User: The target is the AP2-like integrase N-terminal domain-containing protein from Streptosporangiaceae.

Target sequence: MNLSYDVKLWEIKRNQSSKAPSYVVRWAVGRKERSRSFRTKALAESFLSDLRQAAKRGEAFDIDTGLPVSIAQSKKT

Starting antibody Fv: VH: EVQLVESGGGLVQPGGSLRLSCAASGFTISSDLISWVRQAPGKGLEWVSLITRFGNIFYADSVKGRFIISRDNSKNTLYLQMNSLRAEDTAVYYCARVNDHLAMDVWGQGTTVTVSS VL: DIQLTQSPSFLSASVGDRVTITCRASQGSYILLAWYQQKPGKAPKLLIYGDSNLQSGVPSRFSGSGSGTEFKLTISSLQPEDFATYYCQQTGRVPGNTFGQGTRLEIK

Here is the predicted structure of the unmutated complex.
Amino acid sequence: MNLSYDVKLWEIKRNQSSKAPSYVVRWAVGRKERSRSFRTKALAESFLSDLRQAAKRGEAFDIDTGLPVSIAQSKKT
Amino acid sequence: EVQLVESGGGLVQPGGSLRLSCAASGFTISSDLISWVRQAPGKGLEWVSLITRFGNIFYADSVKGRFIISRDNSKNTLYLQMNSLRAEDTAVYYCARVNDHLAMDVWGQGTTVTVSS
Amino acid sequence: DIQLTQSPSFLSASVGDRVTITCRASQGSYILLAWYQQKPGKAPKLLIYGDSNLQSGVPSRFSGSGSGTEFKLTISSLQPEDFATYYCQQTGRVPGNTFGQGTRLEIK
């Protein structure tokens, strides 16, 4: 498992596609940039808020998924 | 050769301040995650602080509000400004480079801080 | 915070022995473990990262295993230079204390 604390988060960008507008969350974990598109601004804001909170807590992010360990994987005993 | 060298340790009274330096050679200090780790006499290792490549900073609860990590890229040097020092801050202070798997793969030799009346 | 407890805290062994040091985490969240060797008056040296990956330059007699809340460092055949203190470290979060209390390995 490849992890990093090195996280950068950008502001939400509205994509003005002629077919369907979308809201893009961009972020970086280590040297890998990631993006994810959402149909609504509210969905993008919720996702970005989850990433920001994890980063502020000092949670490591999985480089391969781009997600905090708590979200990327769950472990049942 | 990748190397880290700490300096600036010494004897200081409780409530005093001290600035530690960690000079890097063989790599650019802003290109990696760097951590401060301390070890009290006869005790184990205790993580103190971390600075990431993007400049995110984290502190252990025991030092939060008193210690300030920073770096000067023109000197390829990391600093730890220690304020309001207490006897329990007495330790050898190491700086260490954190690798892509979050383990500390390069360590300095340490600098000793003694907080005593 | 995740607390790490190493067992045993002290171990006496002979050259050629196989030894195992256990690191147990207080919580079952995902954690990633590293192991370090430290000799008196020296900085720690990385042995194992990412639970089981051998650091470059570390002899193959060292191995790491485990997952979840229980992790082990194994030395398959002790050498004279292996008598030291060993620490585990969780690397999955940046909470306060991330190291185990240490295991001192001495010659019998």

Model: All structures and binding effects here come from computational prediction, not laboratory measurement.

User: I number each chain sequentially, with H: for heavy, L: for light and no prefix for the target. The first step changes T to D at position H:52, F to Y at H:58 and V to L at L:94. H:T52 touches Y5 and hydrogen-bonds to D6, H:F58 touches G58, and L:V94 touches Y5 and G58. Would this variant lose grip?

Model: Yes, its predicted grip loosens, and no reliable pose emerges. An aspartate might repel D6, but the edits can't be separated.

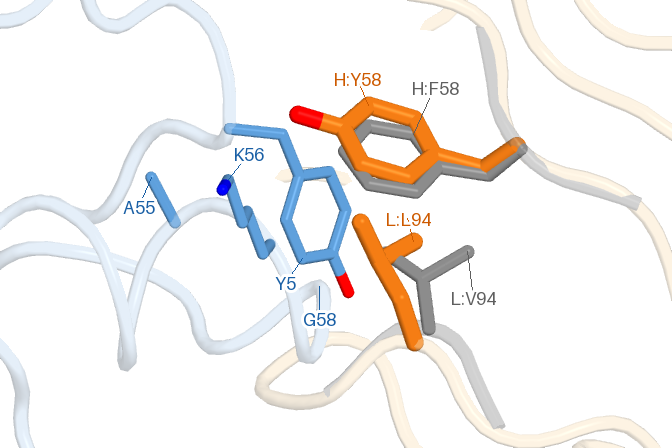
L:V94L and H:F58Y overlaid on the earlier pose near Y5 and G58, with old side chains gray, new ones orange and target residues blue. Throughout, dashed lines are the polar contacts of just the one model drawn; the discussion ignores those that don't recur across predictions.

User: Next come R to I at position L:93, whose backbone hydrogen-bonds to Y5, and V to L at L:94 again. Does it bind more or less avidly?

Model: Apparently neither; predicted binding looks unchanged. The pose is too uncertain to say why.

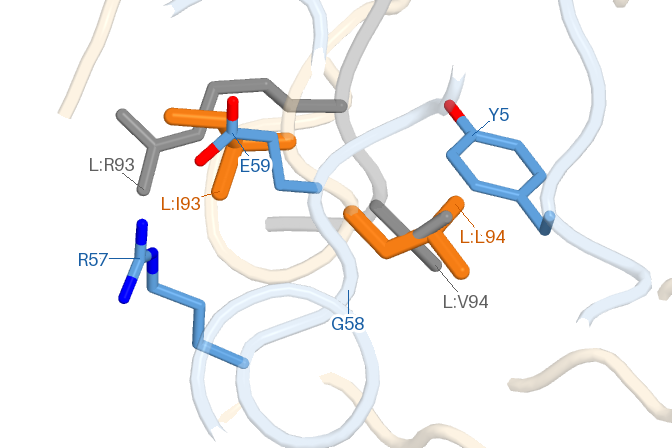
L:V94L and L:R93I near Y5, R57, G58 and E59.

User: Take T to I at position H:52, F to I at H:54 and L to M at L:32. H:T52 meets Y5 and D6, H:F54 covers D6, V7, K8 and A28, and L:L32 touches L3. The effect?

Model: Negative, as predicted, with no dependable pose. Losing the threonine's hydrogen bond to D6 could contribute.

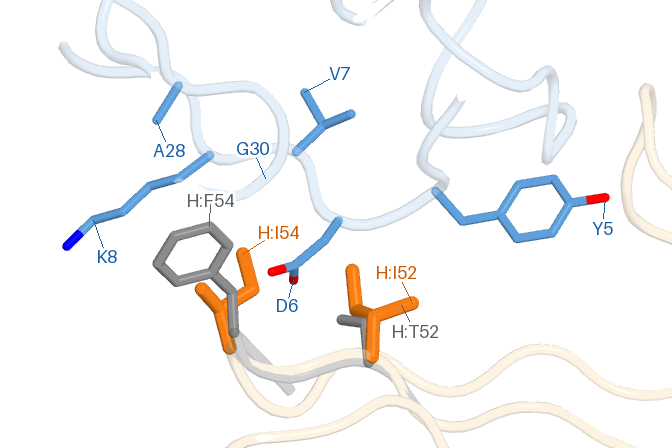
H:F54I and H:T52I overlaid on the earlier pose near Y5, D6, V7 and K8.

User: True or false: G to W at position L:28, which has no steady target contact, weakens binding.

Model: False; predicted binding barely shifts. The ring's placement is uncertain, and the starting design stays the baseline.

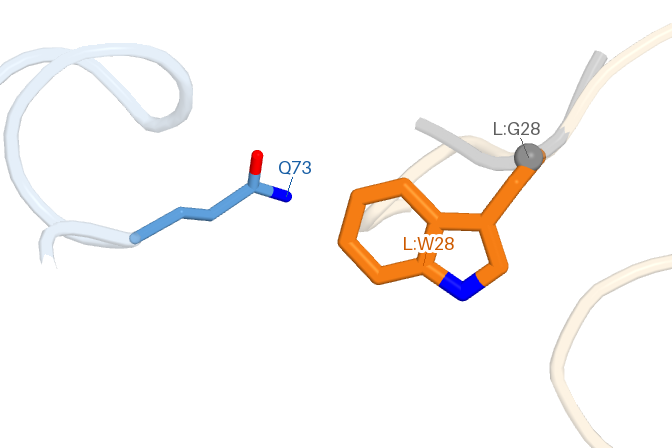
L:G28W near Q73.

User: Now S to D at position H:31, which grazes R31, and G to L at L:92, which grazes L3, Y5 and A60. True or false: binding changes very little.

Model: False; predicted binding improves, making this the baseline. L:L92 rests against V69 and forms a backbone hydrogen bond with A60, while H:D31 still only grazes R31. Leucine may fill a hydrophobic gap, and aspartate may complement the arginine's charge, but neither is tested alone.

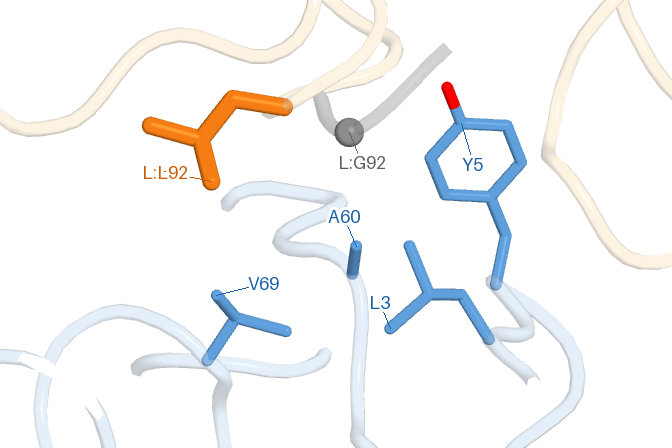
L:G92L near L3, Y5, A60 and V69.

User: Is P to I at position L:95, where proline now lies against R57 and G58, an upgrade?

Model: Yes, a predicted upgrade, and it is carried forward. L:I95 keeps R57, while L:V94 regains a contact with G58 lost in the previous step. Removing proline's constraint may let CDR-L3 settle better.

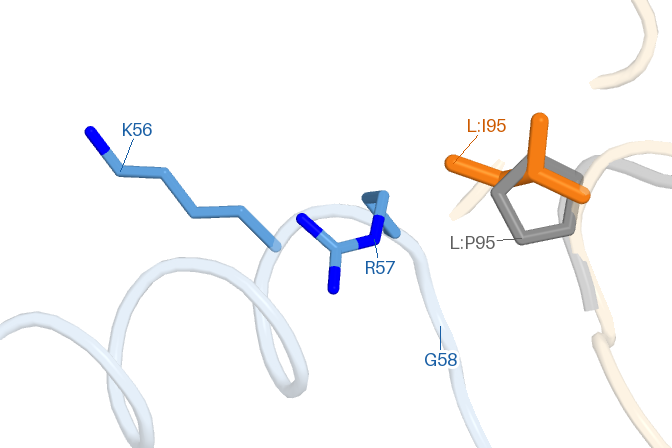
L:P95I near K56, R57 and G58.

User: With F to M at position H:54, replacing the ring over D6, V7, K8 and A28, would the binder lose grip?

Model: Yes, its predicted grip loosens sharply. Methionine keeps all but A28, and H:R53 loses its backbone hydrogen bond to D6. A flexible side chain may support CDR-H2 less well.

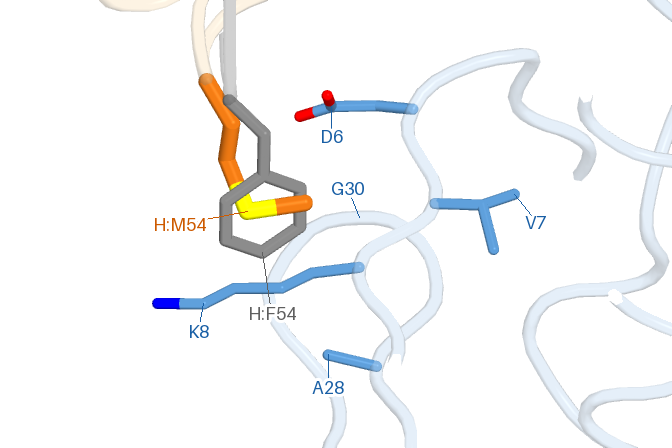
H:F54M near D6, V7, K8 and A28.

User: After F to V at that same position, does it bind more or less avidly?

Model: Apparently neither in the prediction, so phenylalanine stays. Valine touches D6 and K8 but neither V7 nor A28, so losing A28 hardly explains the methionine result. Rigidity may matter more than coverage.

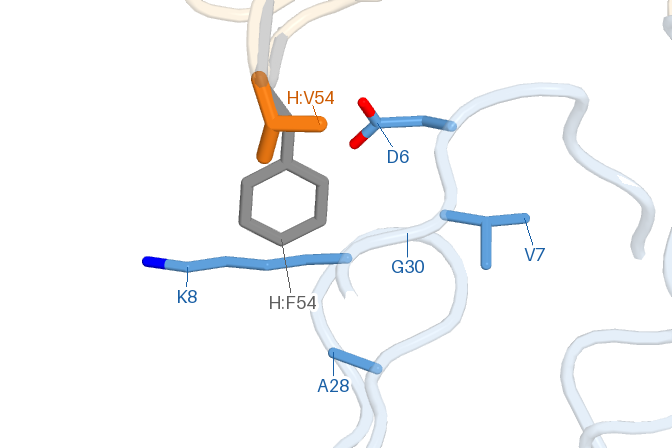
H:F54V near D6, V7, K8 and A28.

User: What's the effect of I to M at position H:34, which has no steady target contact?

Model: Negative, and strongly so in the prediction. Methionine makes no steady contact either, so the interface offers no explanation. This position usually faces the antibody's core and may brace CDR-H1.

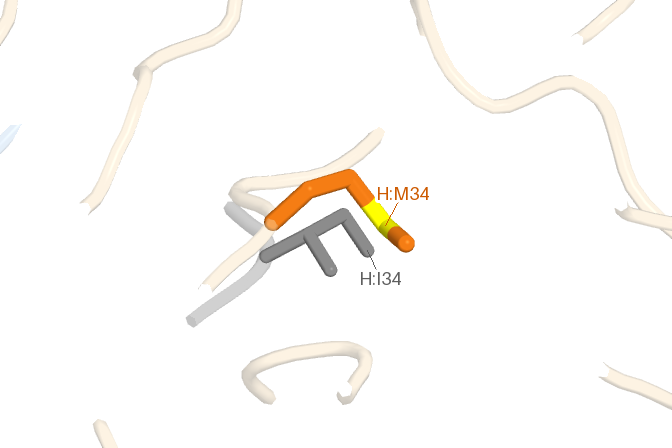
H:I34M, with no target residue close enough to draw.

User: Consider L to A at position H:33, I to T at H:57 and T to V at L:91. H:L33 touches Y5 and D6, H:I57 has no steady contact, and the L:T91 backbone hydrogen-bonds to Y5. True or false: these weaken binding.

Model: False, it becomes a stronger predicted binder and the new baseline. H:A33 only brushes D6, H:T57 stays clear, and L:V91 keeps the backbone bond. H:V98 now meets Y5 and H:D32 forms a salt bridge with R31, although D6 loses its hydrogen bond to H:T52 and salt bridge to H:R53. Alanine may allow the target to reseat, but the credit belongs to the set.

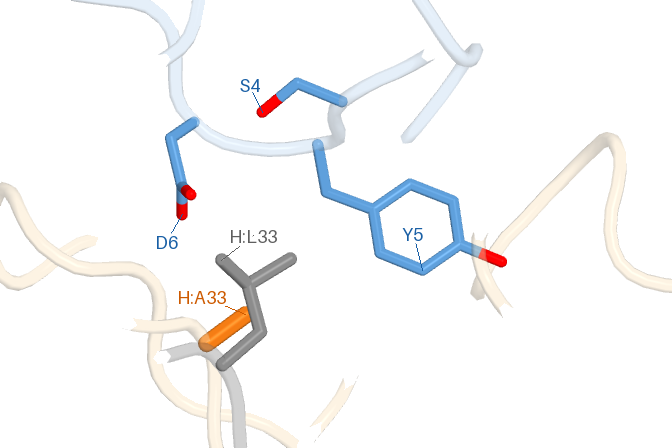
H:L33A near S4, Y5 and D6.

User: Next are D to A at position L:51, with no steady contact, and V to Y at L:94, which touches Y5 and G58 and shares a backbone hydrogen bond with G58. True or false: binding changes very little.

Model: False; predicted binding deteriorates greatly. L:A51 stays clear, while L:Y94 moves to R57 and loses the G58 bond, leaving L:I95 to touch Y5 and G58. The ring may be too large for valine's spot.

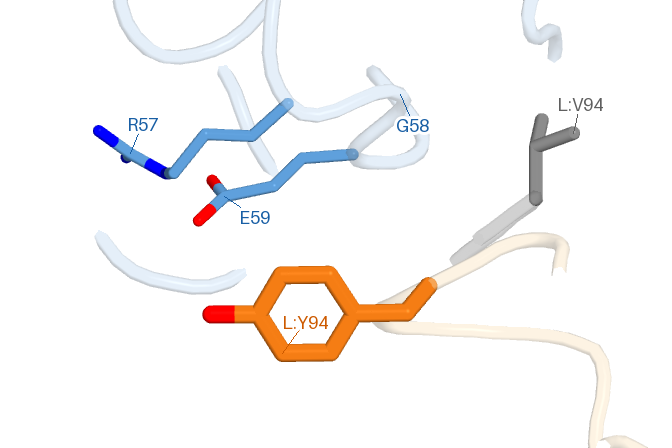
L:V94Y near R57, G58 and E59, with the old binder overlaid on the new pose.

User: Is V to Y at position L:94 alone, replacing that same valine, an upgrade?

Model: No, it's a predicted downgrade. Tyrosine lies against R57 and E59, and CDR-L3 loses its backbone bonds to Y5, G58 and A60, again suggesting a poor fit. The drop is smaller, so the L:51 edit probably added harm before.

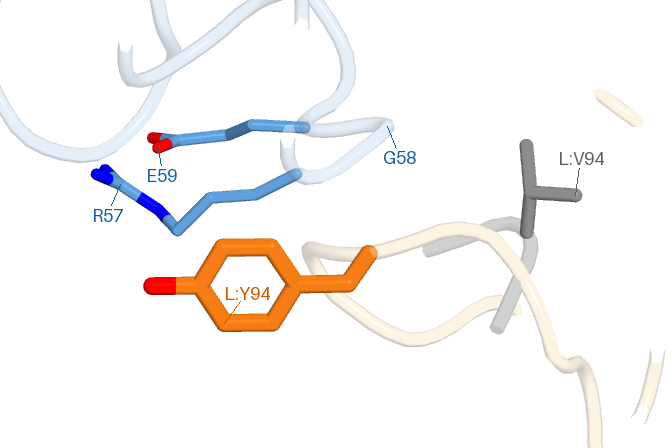
L:V94Y alone near R57, G58 and E59, with the old binder overlaid on the new pose.

User: Pair that edit with F to L at position H:54, the ring over D6, V7, K8 and A28. Would it lose grip?

Model: Yes, its predicted grip loosens greatly, with no trustworthy pose. That exceeds the loss from tyrosine alone, suggesting leucine also fits poorly.

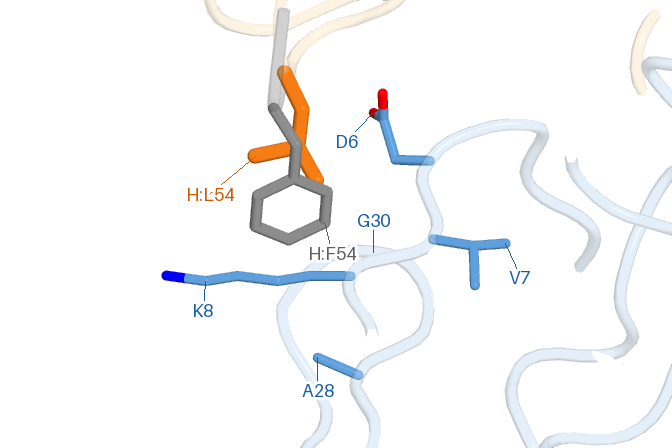
H:F54L near D6, V7, K8 and A28.

User: Add S to I at position L:29, which has no steady contact, to those two edits. More or less avid than the baseline?

Model: Much less avid, the prediction suggests. L:I29 stays clear, L:Y94 touches only Y5, and H:L54 sits against D6, G30 and R31. H:D31 and H:D32 lose their bonds to R31, perhaps because the target shifts.

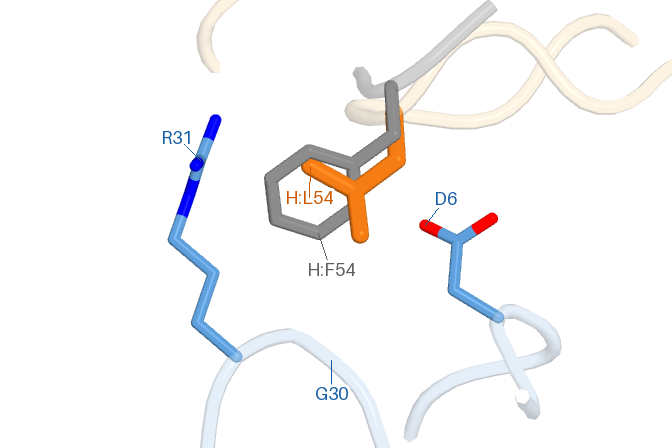
H:F54L near D6, G30 and R31, with the old binder overlaid on the new pose.

User: Try R to G at position H:53, F to Y at H:54 and F to I at H:58. H:R53 touches D6 near the like-charged R31, H:F54 spans D6 to K8 plus A28, and H:F58 touches G58. The effect?

Model: Negative, by a wide predicted margin. Tyrosine keeps the ring's contacts and adds a hydrogen bond to G30, but glycine retains only a backbone bond to D6, and isoleucine merely skims A55, K56 and G58. The bonds to R31 disappear too. Lost packing and a looser loop may outweigh the gain.

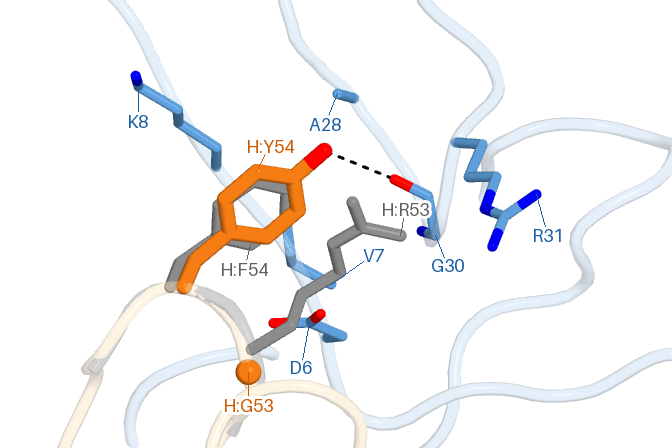
H:F54Y and H:R53G near D6, K8, G30 and R31.

User: Now T to L at position H:52, against Y5 and D6, and L to W at H:102, against L3, S4 and Y5. True or false: these weaken binding.

Model: True, predicted binding becomes far weaker, and no pose is convincing. Either larger side chain could crowd Y5.

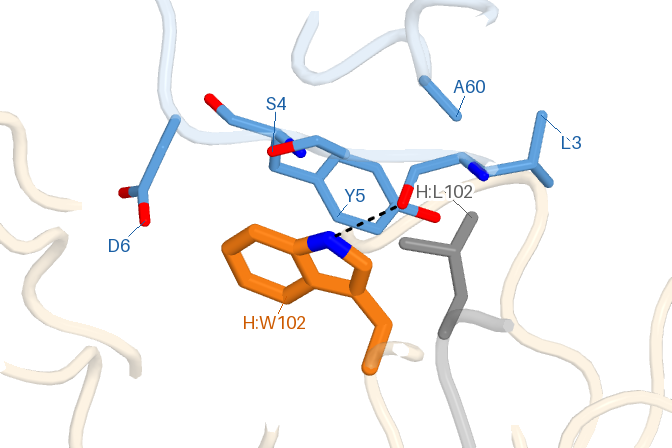
H:L102W near L3, S4, Y5 and D6.

User: Which design comes out best, and what does this target want?

Model: The baseline carrying H:S31D, H:L33A, H:I57T, L:T91V, L:G92L and L:P95I. It is predicted to bind far better than the start, with moderate confidence in its interface.

Final sequence: VH: EVQLVESGGGLVQPGGSLRLSCAASGFTISDDAISWVRQAPGKGLEWVSLITRFGNTFYADSVKGRFIISRDNSKNTLYLQMNSLRAEDTAVYYCARVNDHLAMDVWGQGTTVTVSS VL: DIQLTQSPSFLSASVGDRVTITCRASQGSYILLAWYQQKPGKAPKLLIYGDSNLQSGVPSRFSGSGSGTEFKLTISSLQPEDFATYYCQQVLRVIGNTFGQGTRLEIK

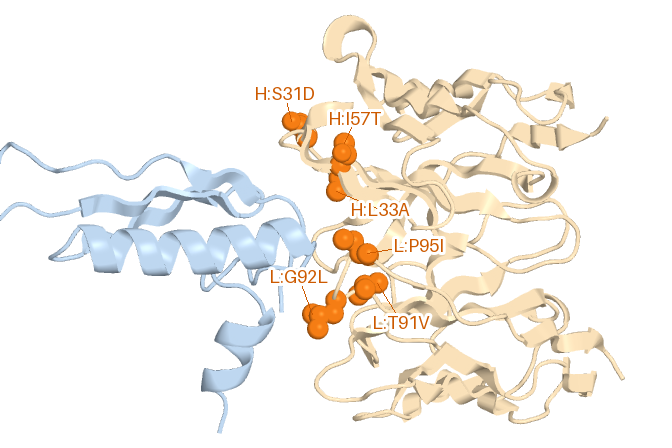
The final complex, with the target pale blue, the binder pale orange and changed side chains as orange spheres.

The predictions favor surrounding Y5 with modestly sized, mostly hydrophobic side chains: H:L50, H:T52, H:V98, H:L102 and L:V94. At H:54, over the stretch from D6 to K8, they favor phenylalanine or valine. Acidic residues at H:31 and H:32 suit R31, and leucine at L:92 suits V69, though those gains come from combined edits. Isoleucine at L:95 is the only gain isolated to one edit.

They argue against tyrosine at L:94, which appears to disrupt CDR-L3's backbone bonds, and against methionine at H:34 or H:54. Leucine at H:54 and replacements for H:T52 also look risky, though they are only tried alongside other edits.